# Mutating a nanobody against a Flavobacterium columnare immunity protein

The surface this nanobody covered was mostly β-strand, a mix of exposed backbone and hydrophobic side chains bordered by helices bearing acidic residues. It belonged to the Immunity protein 35 domain-containing protein of Flavobacterium columnare. Structures and binding effects here all came from a prediction model, so they are plausible estimates and not measurements.

Target: MLTDQEMLKVAERYLEKRKGTKTIDVIIEGIYKKPYGNIYSYQSKDYIDTGNFNKSLVGNAPFLVEKETGRVVQFSTSTILEEEIKAYENGTIGKSLDLYWYPDEDRFDYK

Starting nanobody: EVQLVESGGGVVQPGGSLRLSCVASRITVSFNTMAWYRQTPGNQRDWLATINFRGNINYADSVKGRFTVSRDNAKNTVYLQMNSLRPEDTALYYCRDMPFDYWGQGTLVTVSS

Numbering runs sequentially along each chain, without an antibody scheme. Mutations are always in the binder, and each candidate was built on and compared with the incumbent, the best design up to that point.

## F100M

Binder F100, in CDR3, sat against target G30, I31, Y32, I39, Y40, S41, P62 and L81. With methionine there, the design was predicted to bind more weakly. The pose moved, and M100 reached only target L81. A flexible chain probably could not fill this largely hydrophobic site as a flat ring did.

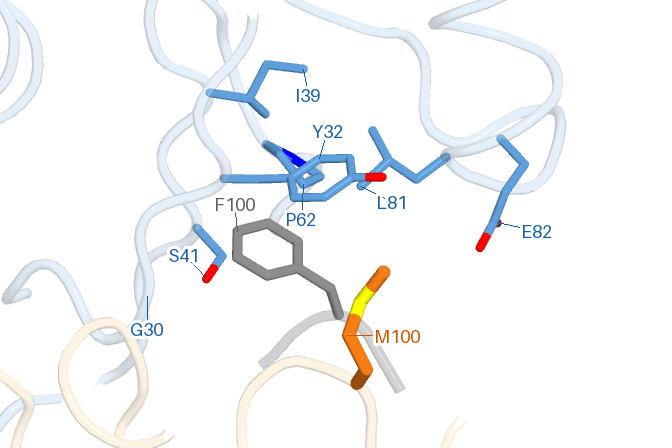
F100M near target Y32, I39 and L81, with the old side chain gray, the new one orange and target residues blue. Here and below, any dashes link polar atoms that lie close in one sampled model; some don't hold up in repeat predictions, and the text doesn't count them.

## F31L

In CDR1, F31 touched target L8, I28 and I31 and made a backbone hydrogen bond with target G30. Leucine was predicted to be beneficial, and this candidate became the incumbent. L31 lay against target I31 and K33, its backbone now pairing with I31, while binder T33 gained a hydrogen bond to the target E29 backbone. The smaller hydrophobe may have let the loop settle better along the strand.

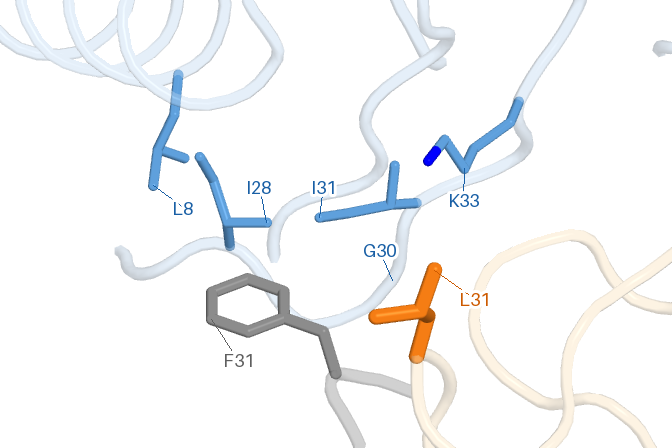
F31L beside target L8, I28, G30, I31 and K33.

## I27V + F100V

Binder I27, in CDR1, leaned on target Y32, and F100 filled its hydrophobic site. The modelled interaction got weaker. In a displaced pose, V27 had no lasting contact and V100 only grazed target Y32. Both valines were plausibly too short, though their effects could not be separated.

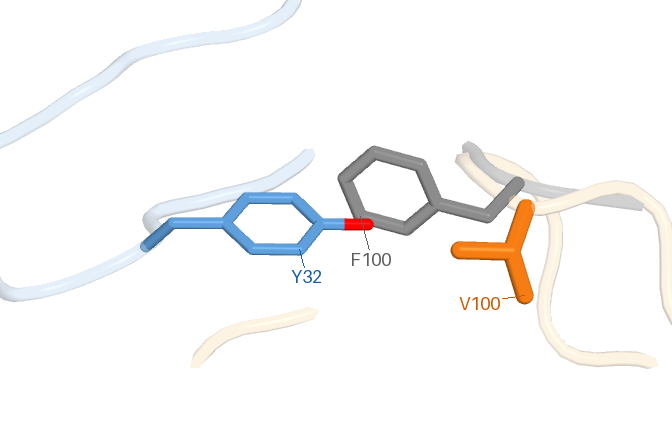
F100V near target Y32, with the old binder overlaid on the new pose.

## L31A

Binder L31 contacted target I31 and K33. Alanine was far inferior by the score. It still touched I31, but lost K33 and the backbone pairing, and binder T33 lost its bond to the target E29 backbone. A methyl group probably buried too little surface to hold the loop in place.

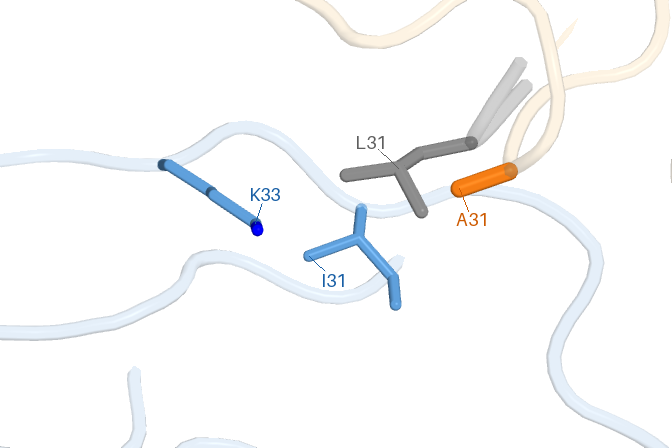
L31A beside target I31 and K33.

## F53Y + F100Y

This candidate added hydroxyls to F53, which rested on target I28 and E29 from CDR2, and to the enclosed F100. It was predicted to bind more weakly. The binder shifted: Y53 hydrogen-bonded to target E12 and touched I28 and I31, but Y100 kept only target Y32. The site around position 100 may have had no room for a hydroxyl, although neither mutation was tested alone.

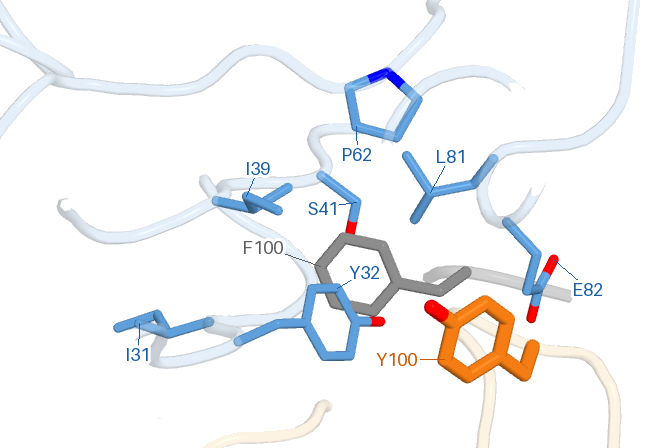
F100Y among target I31, Y32, I39, S41, P62 and L81.

## T33F + F100N

Binder T33, in CDR1, hydrogen-bonded to the backbone of target E29, while F100 supplied broad nonpolar contact. The pair was expected to hurt badly. The model could not place the binder reliably, leaving no contacts to interpret. Crowding at 33 and a polar amide at 100 were both possible causes.

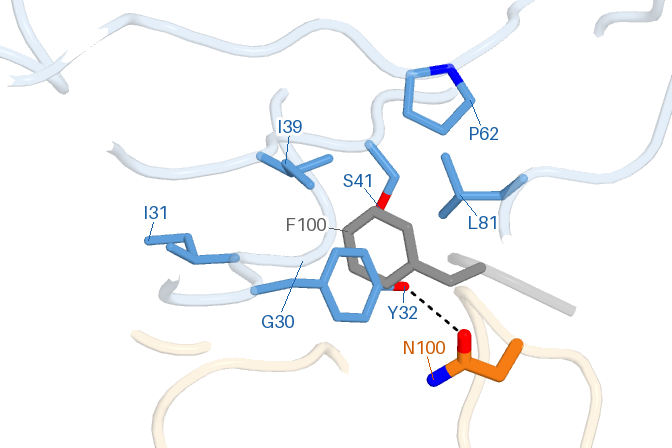
F100N with target G30, I31, Y32, I39 and L81.

## N32Y

N32, in CDR1, made a hydrogen bond to the backbone of target I31. Tyrosine made the modelled interaction much weaker. The ring lay on target G30 and I31 without that bond, and as the pose changed, binder V2 and I27 left target Y32. A compact amide seemingly suited this spot against the strand better.

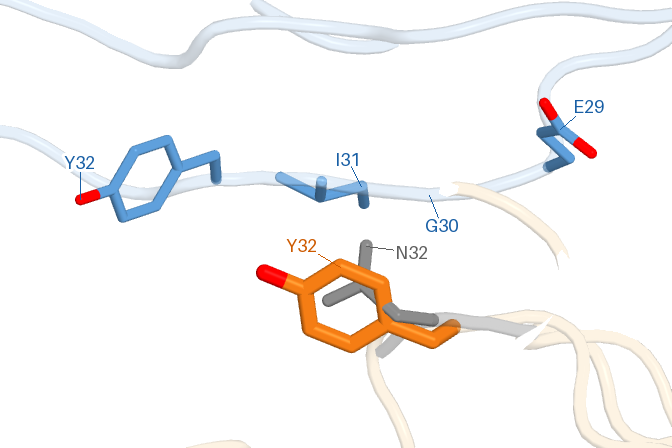
N32Y beside target E29, G30, I31 and Y32.

## T28V + F53R

Binder T28, in CDR1, had no persistent contact, and F53 touched target I28 and E29. The candidate was predicted to bind more tightly and took over as incumbent. In an adjusted pose, V28 met target I31, while R53 lay along target I27 and hydrogen-bonded to the I28 backbone. Binder R26 also regained a backbone bond with target K33. Either the added nonpolar contact or arginine's long reach could have been responsible.

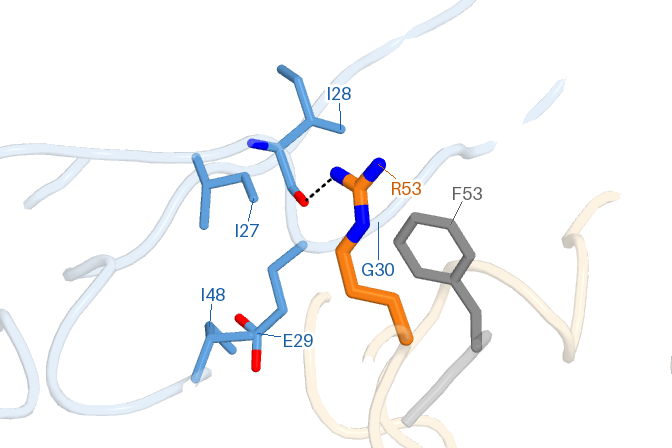
F53R near target I27, I28, E29 and I48.

## N32E + R54N

Binder N32 now touched target G30 while bonding to the I31 backbone. R54, in CDR2, lay on target I48 and formed a salt bridge with D49, despite the like-charged K45 nearby. Predicted binding was far weaker. E32 preserved the old contacts, but N54 merely brushed target D49. Losing the salt bridge probably mattered, as might placing an acid near target E29.

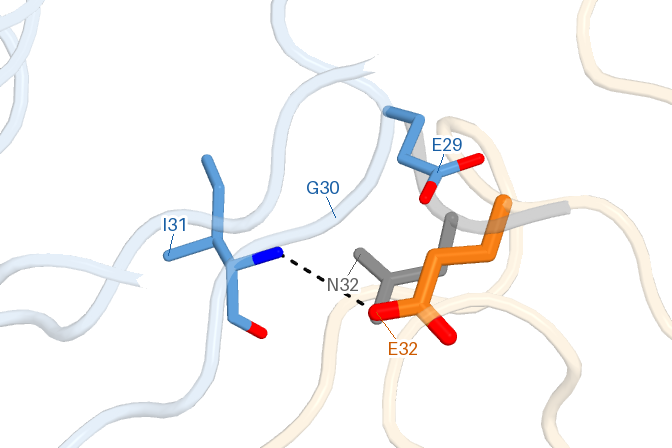
N32E beside target E29, G30 and I31.

## N32V + P99K

These mutations replaced N32, with its bond to the target backbone, and CDR3's P99, which rested on target E29 and G30. They were predicted to be strongly deleterious, and no trustworthy pose emerged. Valine lacks a hydrogen-bonding side chain and lysine lacks proline's rigidity, so either might have unsettled the fit.

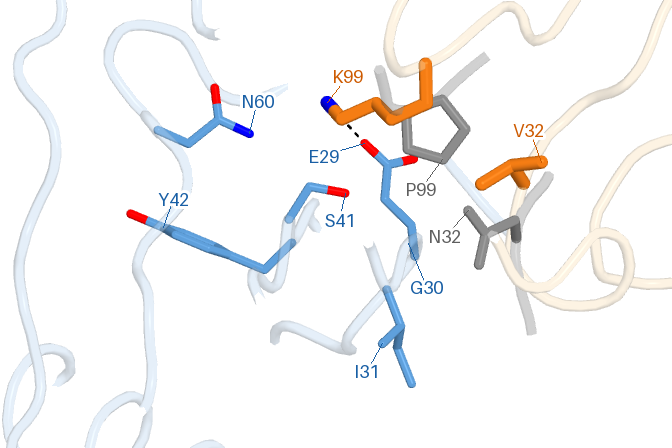
P99K + N32V near target E29, G30, I31 and S41.

## R54P + F100W

Binder R54 paired with target D49, and F100 occupied the site between target Y32 and L81. By the score, this candidate was far inferior. W100 kept all of phenylalanine's partners and added a hydrogen bond to the target I31 backbone, whereas P54 hardly reached target I48 or D49. That suggested the missing salt bridge as a cause, but tryptophan was not cleared: binder Y102 also lost a hydrogen bond to target E82.

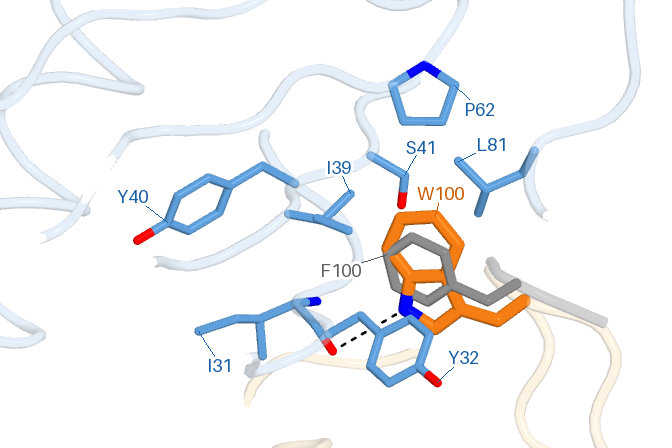
F100W among target I31, Y32, I39, Y40, S41, P62 and L81.

## R26D + R54K

R26, in CDR1, touched target Y32 and paired backbones with K33, and R54 bridged to target D49. The combination was predicted to be neutral, so the incumbent stayed. Both new residues reproduced the old contacts. Presumably the backbone bond at 26 was indifferent to charge, and lysine supplied the positive group at 54.

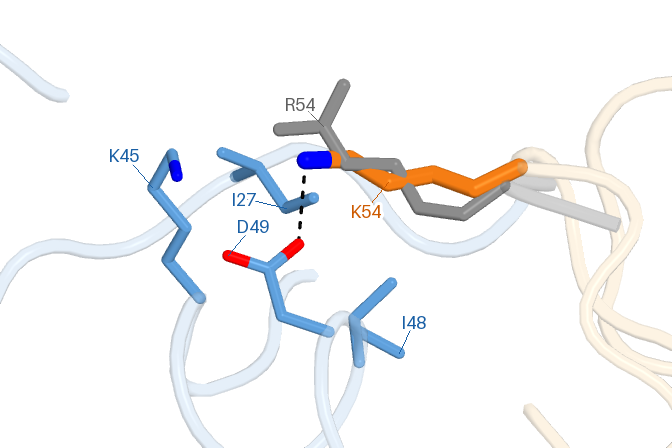
R54K near target I27, K45, I48 and D49.

## N52W + F100H

Binder N52, in CDR2, hydrogen-bonded to the target I48 backbone, and F100 sat in its usual site. The modelled interaction became far weaker. W52 retained a bond to I48 and added packing against target Y47 and I48, but H100 held only target Y32 and L81. The smaller, more polar ring was the likelier culprit, though the bulk at 52 may have contributed.

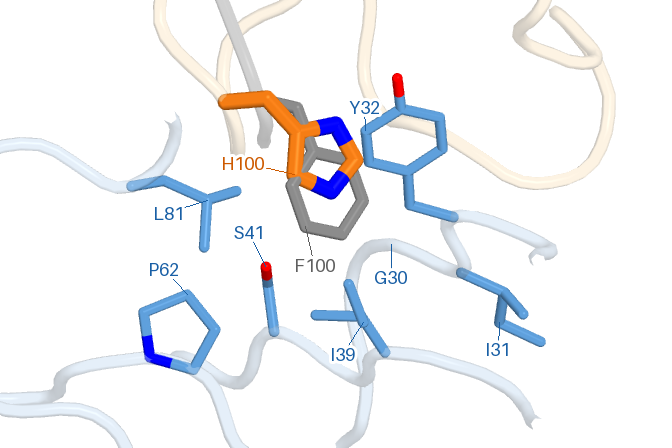
H100 from F100H, with target G30, Y32, I39, P62 and L81.

## D101N

D101, in CDR3, had no regular partner on the target. Asparagine left predicted binding about the same and was not adopted. It found no partner either, which probably explained why removing the charge mattered so little.

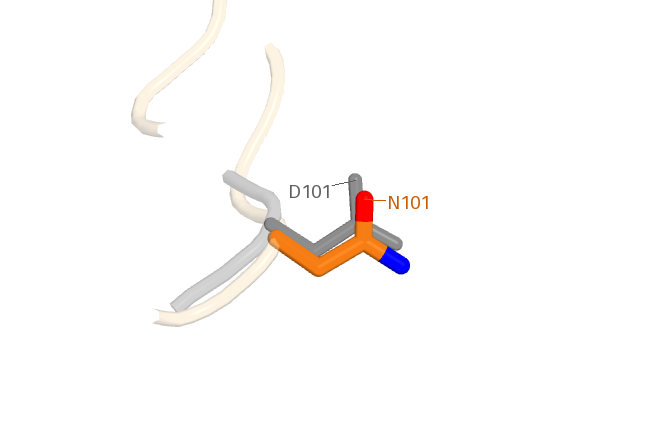
D101N, with no target residue close enough to draw.

## N32S + N58S

Binder N32 contacted target G30 and I31, while N58, in CDR2, skimmed target G51. The two serines were expected to hurt considerably. S32 only grazed target E29, S58 lost touch, and binder L31 came off target I28 and G30. Since N58 had offered little contact, serine's failure to reach the I31 backbone from position 32 seemed the better explanation.

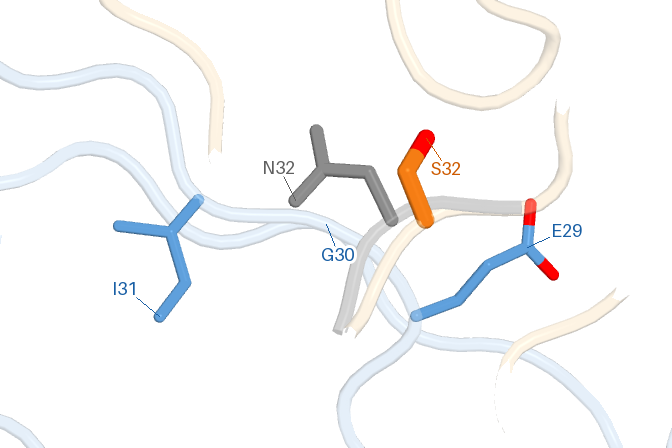
N32S beside target E29, G30 and I31.

## L31F + N56V

By now binder L31 lay on target I28, E29 and G30, and N56, in CDR2, hydrogen-bonded to the target D49 backbone. This candidate was superior by the score and replaced the incumbent. F31 extended the contact to target L8 and I31, binder I27 returned to target Y32, and V56 lightly touched target I48 through G51. Leucine had been favored earlier, so the pose adopted with T28V + F53R may have suited the ring better, or N56V may have supplied the gain.

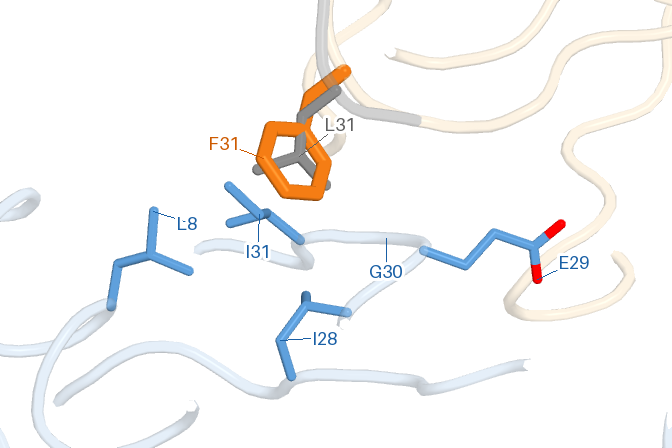
L31F near target L8, I28, E29, G30 and I31.

## R53W

Binder R53 touched target I27 and I48 and bonded to the I28 backbone. With tryptophan, the design was predicted to bind much more weakly. W53 kept I27 and the hydrogen bond but lost I48, and binder T33 stopped packing against target E29. These modest changes did not fully explain the drop; losing a positive charge near target E29 may have added to it.

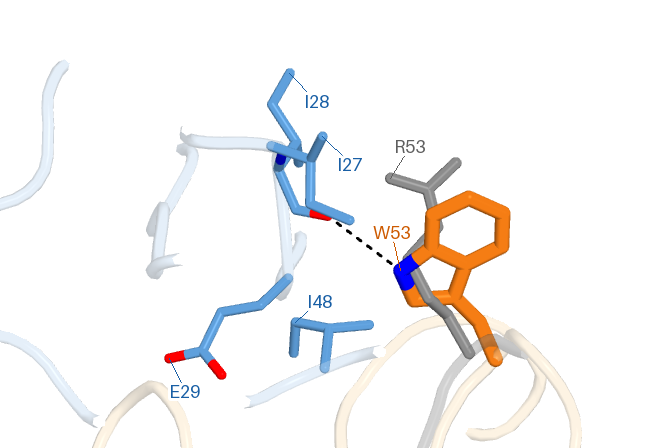
R53W near target I27, I28, E29 and I48.

## F31Q + N58R

Binder F31 spanned target L8 and I28 through I31, whereas N58 just reached target T50 and G51. The pair was predicted to be deleterious. R58 gained packing and a hydrogen bond to the backbone of target G51, but Q31 retained only target I31. The lost hydrophobic coverage probably outweighed the new bond.

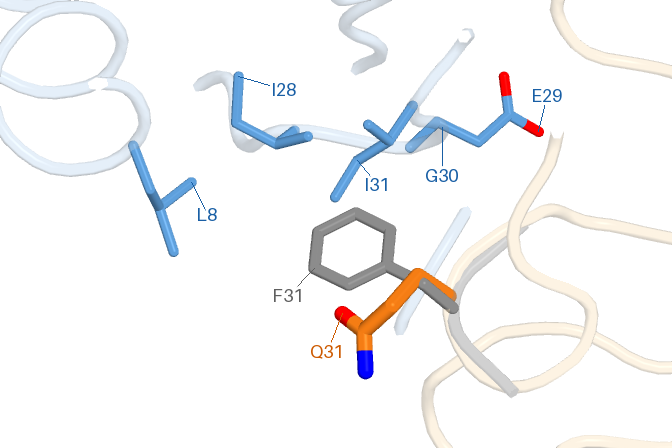
F31Q near target L8, I28, E29, G30 and I31.

## The best design and what the target favored

The best design was the L31F + N56V candidate. With position 31 back to phenylalanine, it differed from the start by T28V + F53R + N56V. Its interface was modelled with confidence, and it was predicted to bind far more tightly than the starting nanobody.

Final nanobody: EVQLVESGGGVVQPGGSLRLSCVASRIVVSFNTMAWYRQTPGNQRDWLATINRRGVINYADSVKGRFTVSRDNAKNTVYLQMNSLRPEDTALYYCRDMPFDYWGQGTLVTVSS

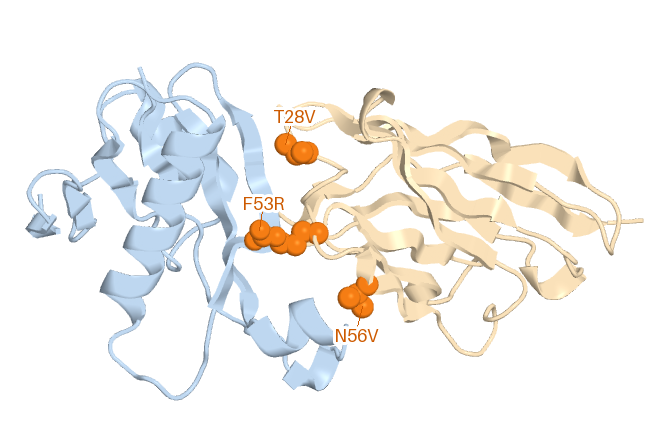
The final complex, with the target pale blue, the binder pale orange and side chains differing from the start as orange spheres.

The predictions favored a binder that followed the target's I27 to K33 strand and filled the hydrophobic site beside it. That meant phenylalanine at binder position 100, a sizeable hydrophobe at 31 (leucine or phenylalanine, depending on context), and asparagine at 32 to bond with the target I31 backbone. Binder V2, I27 and Y102 added packing on target Y32. In CDR2, the model preferred arginine to tryptophan at 53, and a long, positive side chain at 54 facing target D49. Valines at 28 and 56 were carried forward, though neither was tested alone, and positions 26 and 101 appeared tolerant.

The changes to avoid, on these predictions, were methionine at 100, alanine at 31, tyrosine at 32 and tryptophan at 53. Paired mutations also argued, less directly, against small or polar residues at 100, glutamine at 31, other replacements for N32, and giving up the charge at 54.